The target was a DUF1905 domain-containing protein from Chloroflexota, with the sequence: MSEPDNKVFDATVQKEGSFTFVAIPFSPREAWGAKPRYPVTGTINDIAVRGTLGALGKDYFLRLAAAWLRDSGIKPGEKVIVKLSLAEPRLSSSNQE

The starting binder was a nanobody (VHH), with the sequence: QVQLQESGGGLVQPGGSLRLSCAASGSISSMNIMGWYRQTPGNQRELVATILGSIPLEYADSLKGRFTISRENAENTVYLQMNSLKPEDTAIYYCKYVGFRPNGPSTEYWGQGTQVTVSS

Co-folded model of the target and the binder:
């Protein structure tokens, strides 16, 4: 909850055509270090979400799948509370140290 | 404010090709989607293609394979390459720009349209 790598922010769900997403208002590089990818886990309005951040230059976004939107009931244009942290990318495939 | 300038429309024979251009200027959001829509008289505008950065997002199902959307990174100009044109492709083609902000509603702008006429 108060973890340094847990980010909480407000967002508006954005949509154009079949592309639905929330914009990331912070730098993942500054928050979690320079990485080739940023897999994330968390919630949107307390509904579980996961994915890998998309990037366009220095801007990042989390795309929301159509099935997730349908199951969650969240609509484009809606203001939401987003909570994200960096996902543990391969813990299940590697032995614990 | 965003201004859009389309060009490249005109008269072409069936089977021909055209390349449409749309240049965006003004207060350009770094996070934006641009695209092409087309309209015939008495009908709503219909999607042709959209692009995010250099990555095409969506094509209308009936047009896929004949039309290609692209964007040059150094400019805010989007292109629509239209090949194997058919009379049913005759329409006014509109450029659309949607800019996104982290904490606000998106902003939407349309170009003035460019006529494409496919006729023998």
């Amino acid at each position: 909850m108060s973890e340094p790598d847990n980010k909480v922010f407000d967002a508006t769900v954005q949509k154009e055509g079949s592309f639905t997403f929330v914009a990331i208002p912070f730098s993942p590089r500054e928050a979690w270090g320079a990485k080739p990818r940023y897999p994330v886990t968390g919630t949107i309005n307390d509904i579980a979400v996961r994915g890998t951040l998309g990037a366009l230059g220095k801007d990042y976004f989390l795309r929301l799948a159509a099935a997730w939107l349908r199951d969650s009931g969240i609509k484009p244009g809606e203001k939401v509370i987003v909570k994200l942290s960096l996902a543990e990318p391969r813990l299940s495939s590697s032995n614990q140290e | 404010q965003v201004q859009l300038q389309e060009s490249g429309g005109g008269l072409v024979q069936p089977g021909g090709s055209l390349r449409l251009s749309c240049a965006a200027s003004g207060s350009i959001s770094s996070m934006n989607i641009m695209g092409w829509y087309r309209q015939t008289p008495g009908n709503q505008r219909e999607l042709v293609a959209t692009i995010l950065g250099s990555i095409p997002l969506e094509y209308a199902d009936s047009l896929k394979g004949r039309f290609t959307i692209s964007r040059e990174n150094a400019e805010n100009t989007v292109y629509l390459q239209m090949n194997s044109l058919k009379p049913e492709d005759t329409a006014i083609y509109y450029c659309k720009y949607v800019g996104f902000r982290p904490n606000g509603p998106s902003t939407e702008y349309w170009g003035q349209g460019t006529q494409v006429t496919v006729s023998s």

The site lay mainly on target strands and the Gly17–Ser18 loop (numbering is sequential along each chain). Binder Met31, Ile33, Leu52, Leu57 and Phe100 covered a hydrophobic patch formed by target Phe19, Phe21, Leu56 and Phe61. Target Glu16 made a salt bridge with binder Lys96 and a hydrogen bond with framework Tyr37. Further hydrogen bonds joined binder Ser30 to target Asp59, binder Glu58 to target Ser18, and the CDR3 backbone to target Gln14. All structures and binding effects were a prediction model's presumably reasonable estimates, and none was measured.

The first step made L52M in CDR2, where leucine packed against target Phe19, Leu56 and Phe61. The sequence containing L52M was predicted to bind far more tightly. Methionine touched the same residues, so the contacts did not explain the gain, although its flexible, unbranched chain may have fitted them better. This variant became the working design.

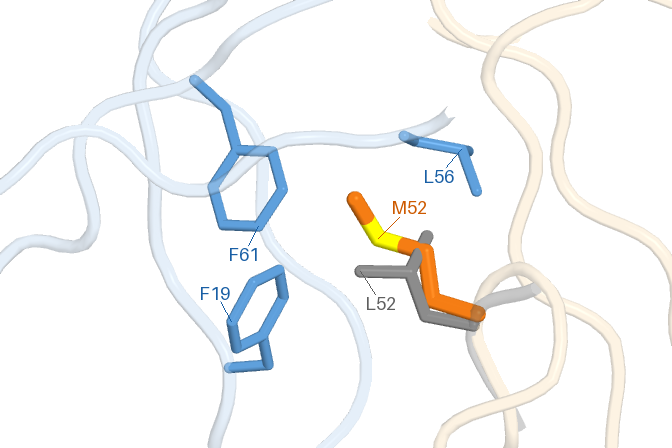
L52M, with the old side chain in gray, the new one in orange, and target Phe19, Leu56 and Phe61 in blue. In every panel, a dashed line is a polar contact in that particular model; some don't hold up in repeat predictions, and the text doesn't count them.

Step two made N103Y in CDR3, where asparagine rested on target Asp10. The computed call was worse binding. Tyrosine left Asp10 and only grazed target Pro25, while binder Glu58 gained contact with target Gly17. The ring apparently found little to rest on in this background and was not kept.

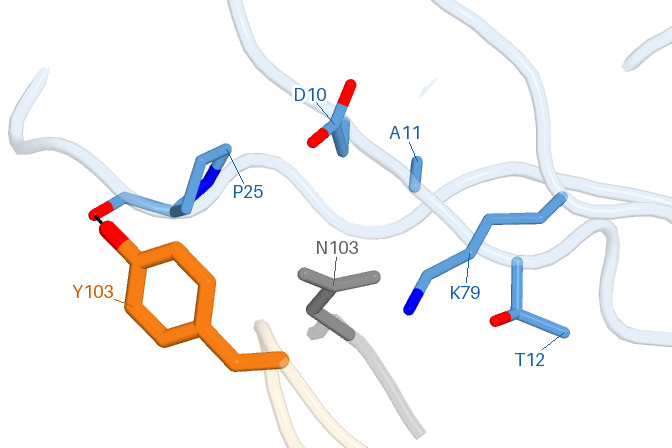
N103Y with target Asp10, Ala11, Thr12, Pro25 and Lys79.

Step three combined L57I, F100L and N103T. Binder Leu57 had touched target Phe19, Phe100 had lain against target Gln14 and Phe21, and Asn103 against target Asp10. The prediction amounted to a large loss for binding. No reliable pose emerged, leaving the cause unresolved, and the set was dropped.

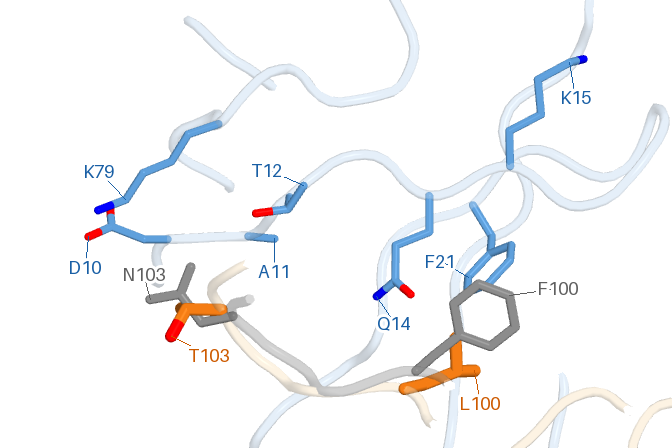
F100L and N103T with target Asp10, Thr12, Gln14 and Phe21.

Step four made V98I in CDR3, where valine contacted target Glu16. The mutation appeared to impair modelled binding. Isoleucine kept that contact, and its extra nonpolar bulk may simply have suited the carboxylate poorly. Valine stayed.

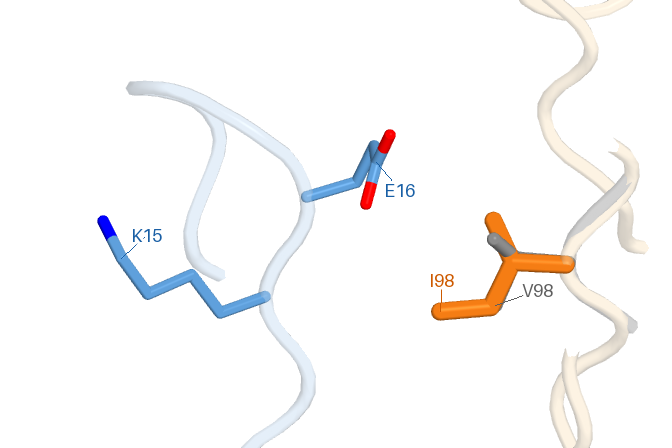
V98I with target Lys15 and Glu16.

In step five the binder was altered by R101L, G104E and S106G. Its Arg101 and Gly104 had made backbone hydrogen bonds to target Gln14, which its Ser106 only brushed. The predicted grip loosened. Binder Glu104 kept the Gln14 bond and added one to target Thr12, and binder Asn103 bonded to target Ala11 and Thr12. However, binder Leu101 lost its bond and binder Pro102 left target Pro25. The loop had possibly shifted unfavorably, and the mutations were discarded.

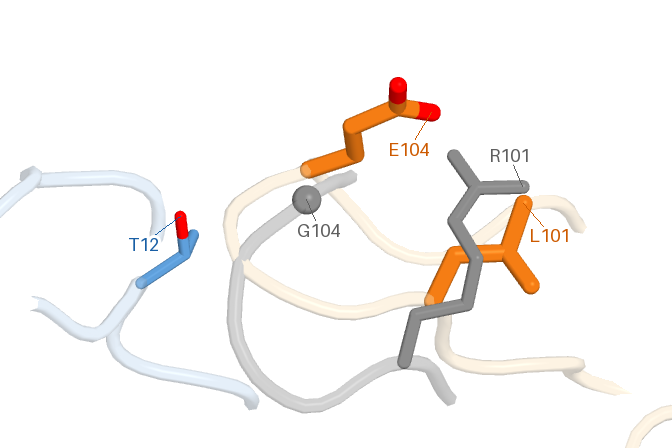
G104E and R101L with target Thr12.

Step six introduced L57D, R101L and N103R, replacing residues that contacted target Phe19, Gln14 and Asp10, respectively. This sequence was predicted to bind far more loosely. It could not be placed with confidence and was rejected. A charged aspartate beside target Phe19 was a plausible cost, though it was not tested alone.

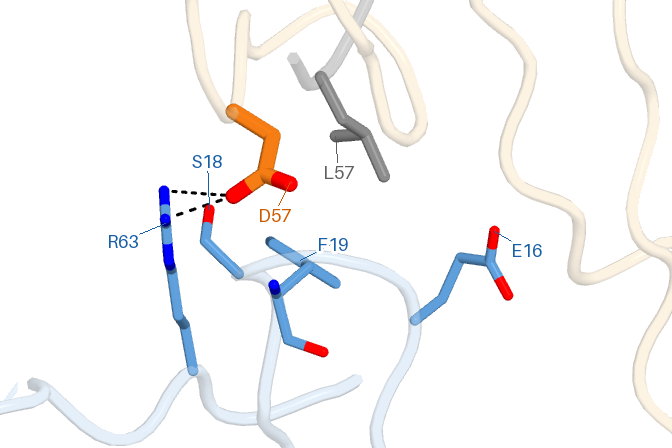
L57D with target Glu16, Ser18, Phe19 and Arg63.

Step seven joined S30M and I33N in CDR1 with L57Y. Binder Ser30 had bonded to target Asp59, Ile33 had touched target Glu16 and Phe19, and Leu57 had shared Phe19. The computed result was a large loss for binding. The nanobody adopted a different pose, with its Met30 on target Gly17, its Asn33 at target Leu56 and Asp59, and its Tyr57 at target Ala23, Ile24 and Asp59. Replacing aliphatic side chains around target Phe19 may have undermined the original arrangement. The working design was unchanged.

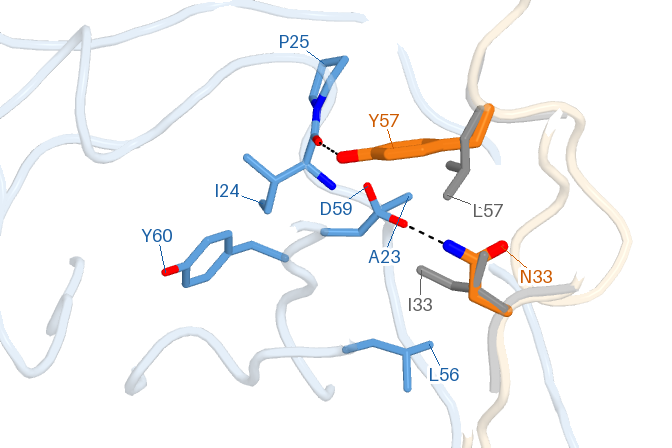
L57Y and I33N, with the old binder laid onto the new pose, beside target Ala23, Ile24, Leu56 and Asp59.

Step eight made M52W, where methionine lay against target Phe19, Leu56 and Phe61. The call from the prediction was worse binding. Tryptophan kept these partners and reached target Phe21, but binder Ser30 lost its bond to target Asp59 and binder Met31 left target Phe61. The bulky indole probably crowded CDR1, and methionine was retained.

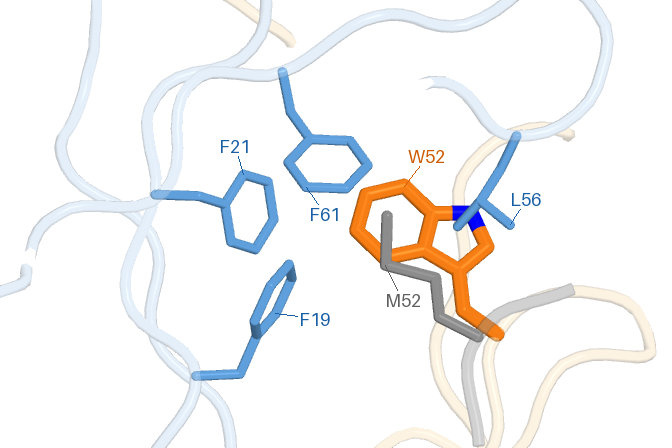
M52W with target Phe19, Phe21, Leu56 and Phe61.

Step nine combined M31N, V98K and P102Y. Binder Met31 had touched target Phe21, Ala23, Asp59 and Phe61, Val98 had touched target Glu16, and Pro102 had rested on target Ala23 and Pro25. The set appeared to have essentially no effect on predicted binding. The new asparagine only grazed Asp59, the lysine bonded to the backbone of target Lys15, and the tyrosine kept proline's partners while pairing its backbone with that of target Thr12. Elsewhere, binder Ile33 moved from target Phe19 to Phe21, and binder Ser30 lost its bond. Gains and losses may have cancelled, and the set was not adopted.

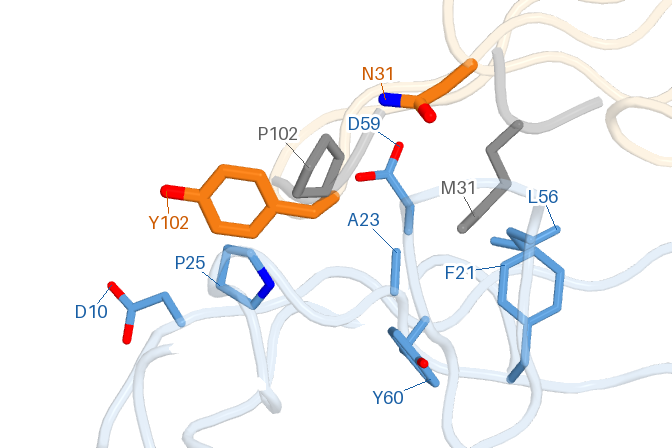
P102Y and M31N with target Phe21, Ala23, Pro25 and Asp59.

In step ten the binder was altered by F100N, at the ring that lay on target Gln14 and Phe21. Its predicted grip loosened greatly, and no dependable pose was found. A small polar amide presumably could not replace the aromatic packing, so phenylalanine stayed.

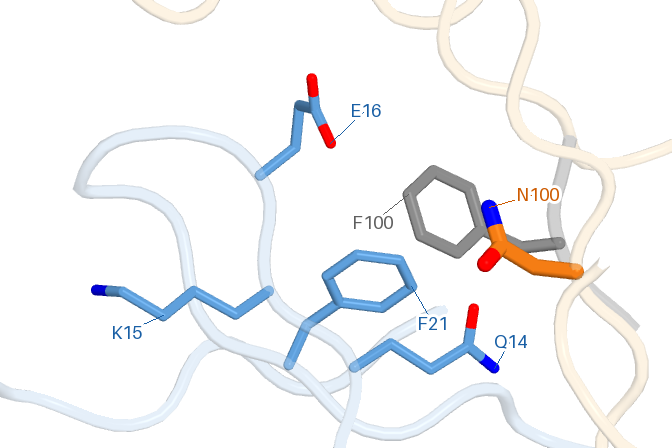
F100N with target Gln14, Lys15, Glu16 and Phe21.

Step eleven made G53W in CDR2, where glycine scarcely reached target Leu56. The sequence containing G53W was computed to bind far more loosely and was rejected. Without a trustworthy pose the cause was uncertain, but the position may have lacked room for an indole or needed glycine's backbone freedom.

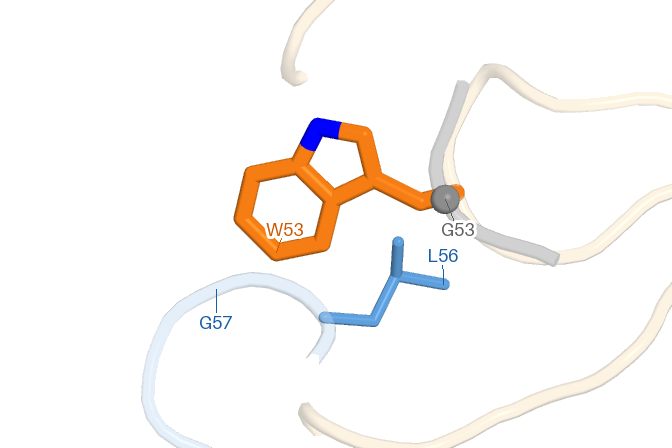
G53W with target Leu56 and Gly57.

Step twelve combined I33P, L57R and F100M. Binder Ile33 had contacted target Glu16 and, like binder Leu57, target Phe19, while binder Phe100 had covered target Gln14 and Phe21. The computed call was far worse binding, with no credible pose. Proline's backbone constraint, arginine's charge or the missing ring could each have disturbed packing on the hydrophobic patch. None was kept.

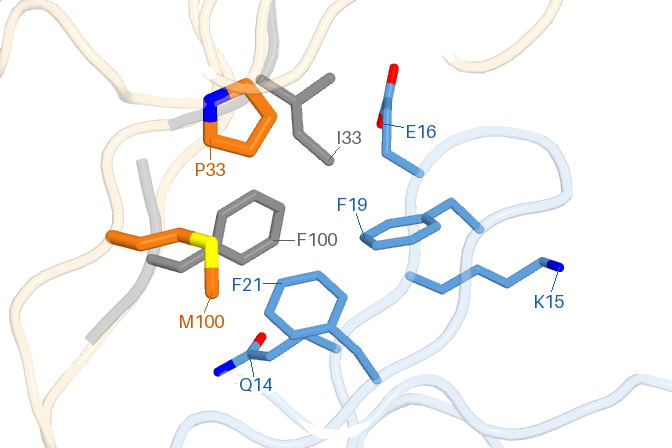
F100M and I33P, with the variant laid onto the earlier design's pose, beside target Gln14, Glu16, Phe19 and Phe21.

Step thirteen made S30V, L57W and P102A. The serine had bonded to target Asp59, the leucine had touched target Phe19, and the proline had covered target Ala23 and Pro25. The prediction was a large loss for binding. The complex could not be modelled confidently, and the set was dropped. Every variant replacing binder Leu57 had fared far worse, which suggested a need for leucine, although each also carried other mutations.

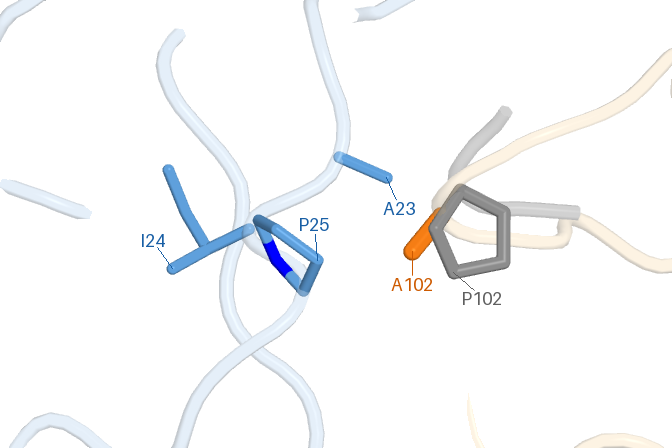
P102A with target Ala23, Ile24 and Pro25.

Step fourteen combined M31L, R101V and S106G. Binder Met31 had touched target Phe21, Ala23, Asp59 and Phe61, while binder Arg101 had bonded through its backbone to target Gln14, which binder Ser106 brushed. The set appeared to improve predicted binding. The leucine packed against target Leu56 and Asp59, the valine preserved the backbone bond, and the glycine still only brushed Gln14. Binder Val98 drew back from target Glu16. Since S106G had also featured in step five, repacking at position 31 or keeping the bond at 101 may have mattered, but neither was isolated. All three entered the working design.

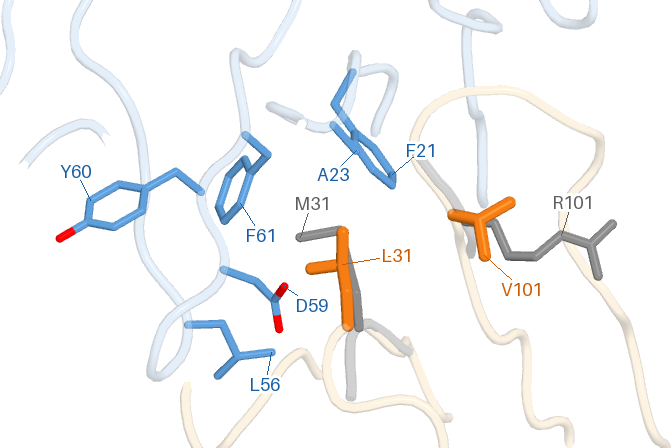
M31L and R101V with target Phe21, Ala23, Leu56, Asp59 and Phe61.

In step fifteen the binder was altered by S29L, V98T and N103Y. Its Ser29 had made no consistent target contact, its Val98 had grazed target Glu16, and its Asn103 had touched target Asp10 and bonded to target Thr12. The predicted grip tightened. The leucine likewise found no steady partner, the threonine hydrogen-bonded to Glu16, and the tyrosine packed against target Asp10, Ala11 and Lys79. Binder Leu31 also reached target Ala23. A hydroxyl probably suited the carboxylate better than isoleucine had, and the altered CDR3 may have given tyrosine the seat it lacked in step two. The contributions could not be separated, and all three were carried forward.

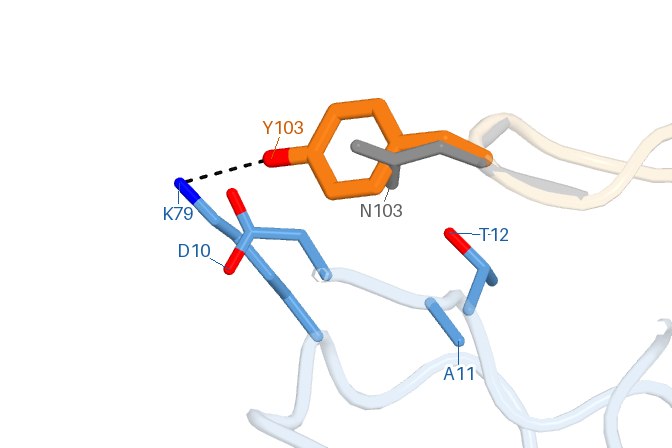
N103Y with target Asp10, Ala11, Thr12 and Lys79.

Step sixteen made S30T, V101D and G104N. Binder Ser30 had bonded to target Asp59, the Val101 backbone to target Gln14, and the Gly104 backbone to target Thr12 and Gln14. This sequence was predicted to bind more loosely. The Gln14 bonds survived, but the threonine touched Asp59 without bonding and the asparagine lost the Thr12 bond. Binder Tyr103 traded target Ala11 and Lys79 for Thr12 and Pro25, and binder Leu31 left Asp59. Both loops seemed less well seated, and the set was discarded.

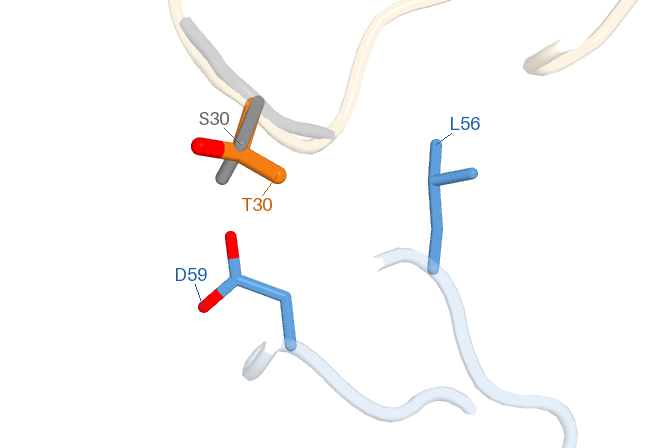
S30T with target Leu56 and Asp59.

The best design carried S29L, M31L, L52M, V98T, R101V, N103Y and S106G. It had a confidently modelled interface and was predicted to bind far better than the start. Its sequence was: QVQLQESGGGLVQPGGSLRLSCAASGSILSLNIMGWYRQTPGNQRELVATIMGSIPLEYADSLKGRFTISRENAENTVYLQMNSLKPEDTAIYYCKYTGFVPYGPGTEYWGQGTQVTVSS

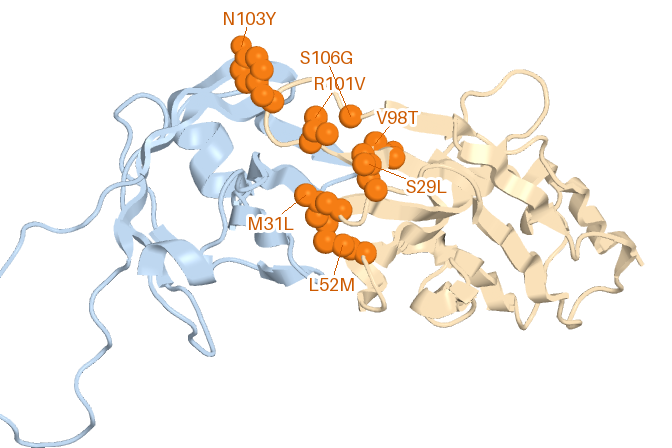
The final complex, with the target in pale blue, the binder in pale orange, and side chains differing from the start as orange spheres.

Overall, the predictions favored a well-fitted hydrophobic surface over target Phe19, Phe21, Leu56 and Phe61, supplied by binder Leu31, Ile33, Met52, Leu57 and Phe100. Single mutations supported flexible methionine at 52, an aromatic ring at 100 and glycine at neighboring 53. The favored design met target Glu16 with polar partners, binder Tyr37, Lys96 and Thr98, and kept the bonds from binder Ser30 to target Asp59 and binder Glu58 to target Ser18, although positions 37, 58 and 96 were never varied. Its CDR3 backbone bonded to target Thr12 and Gln14, with binder Pro102 on target Ala23 and Pro25, glycine at 104 and 106, and tyrosine at 103 only alongside the other mutations. The predictions argued against tryptophan at 52 or 53, a small polar residue at 100, added nonpolar bulk at 98 and, less certainly, replacing binder Ser30, Ile33 or Leu57.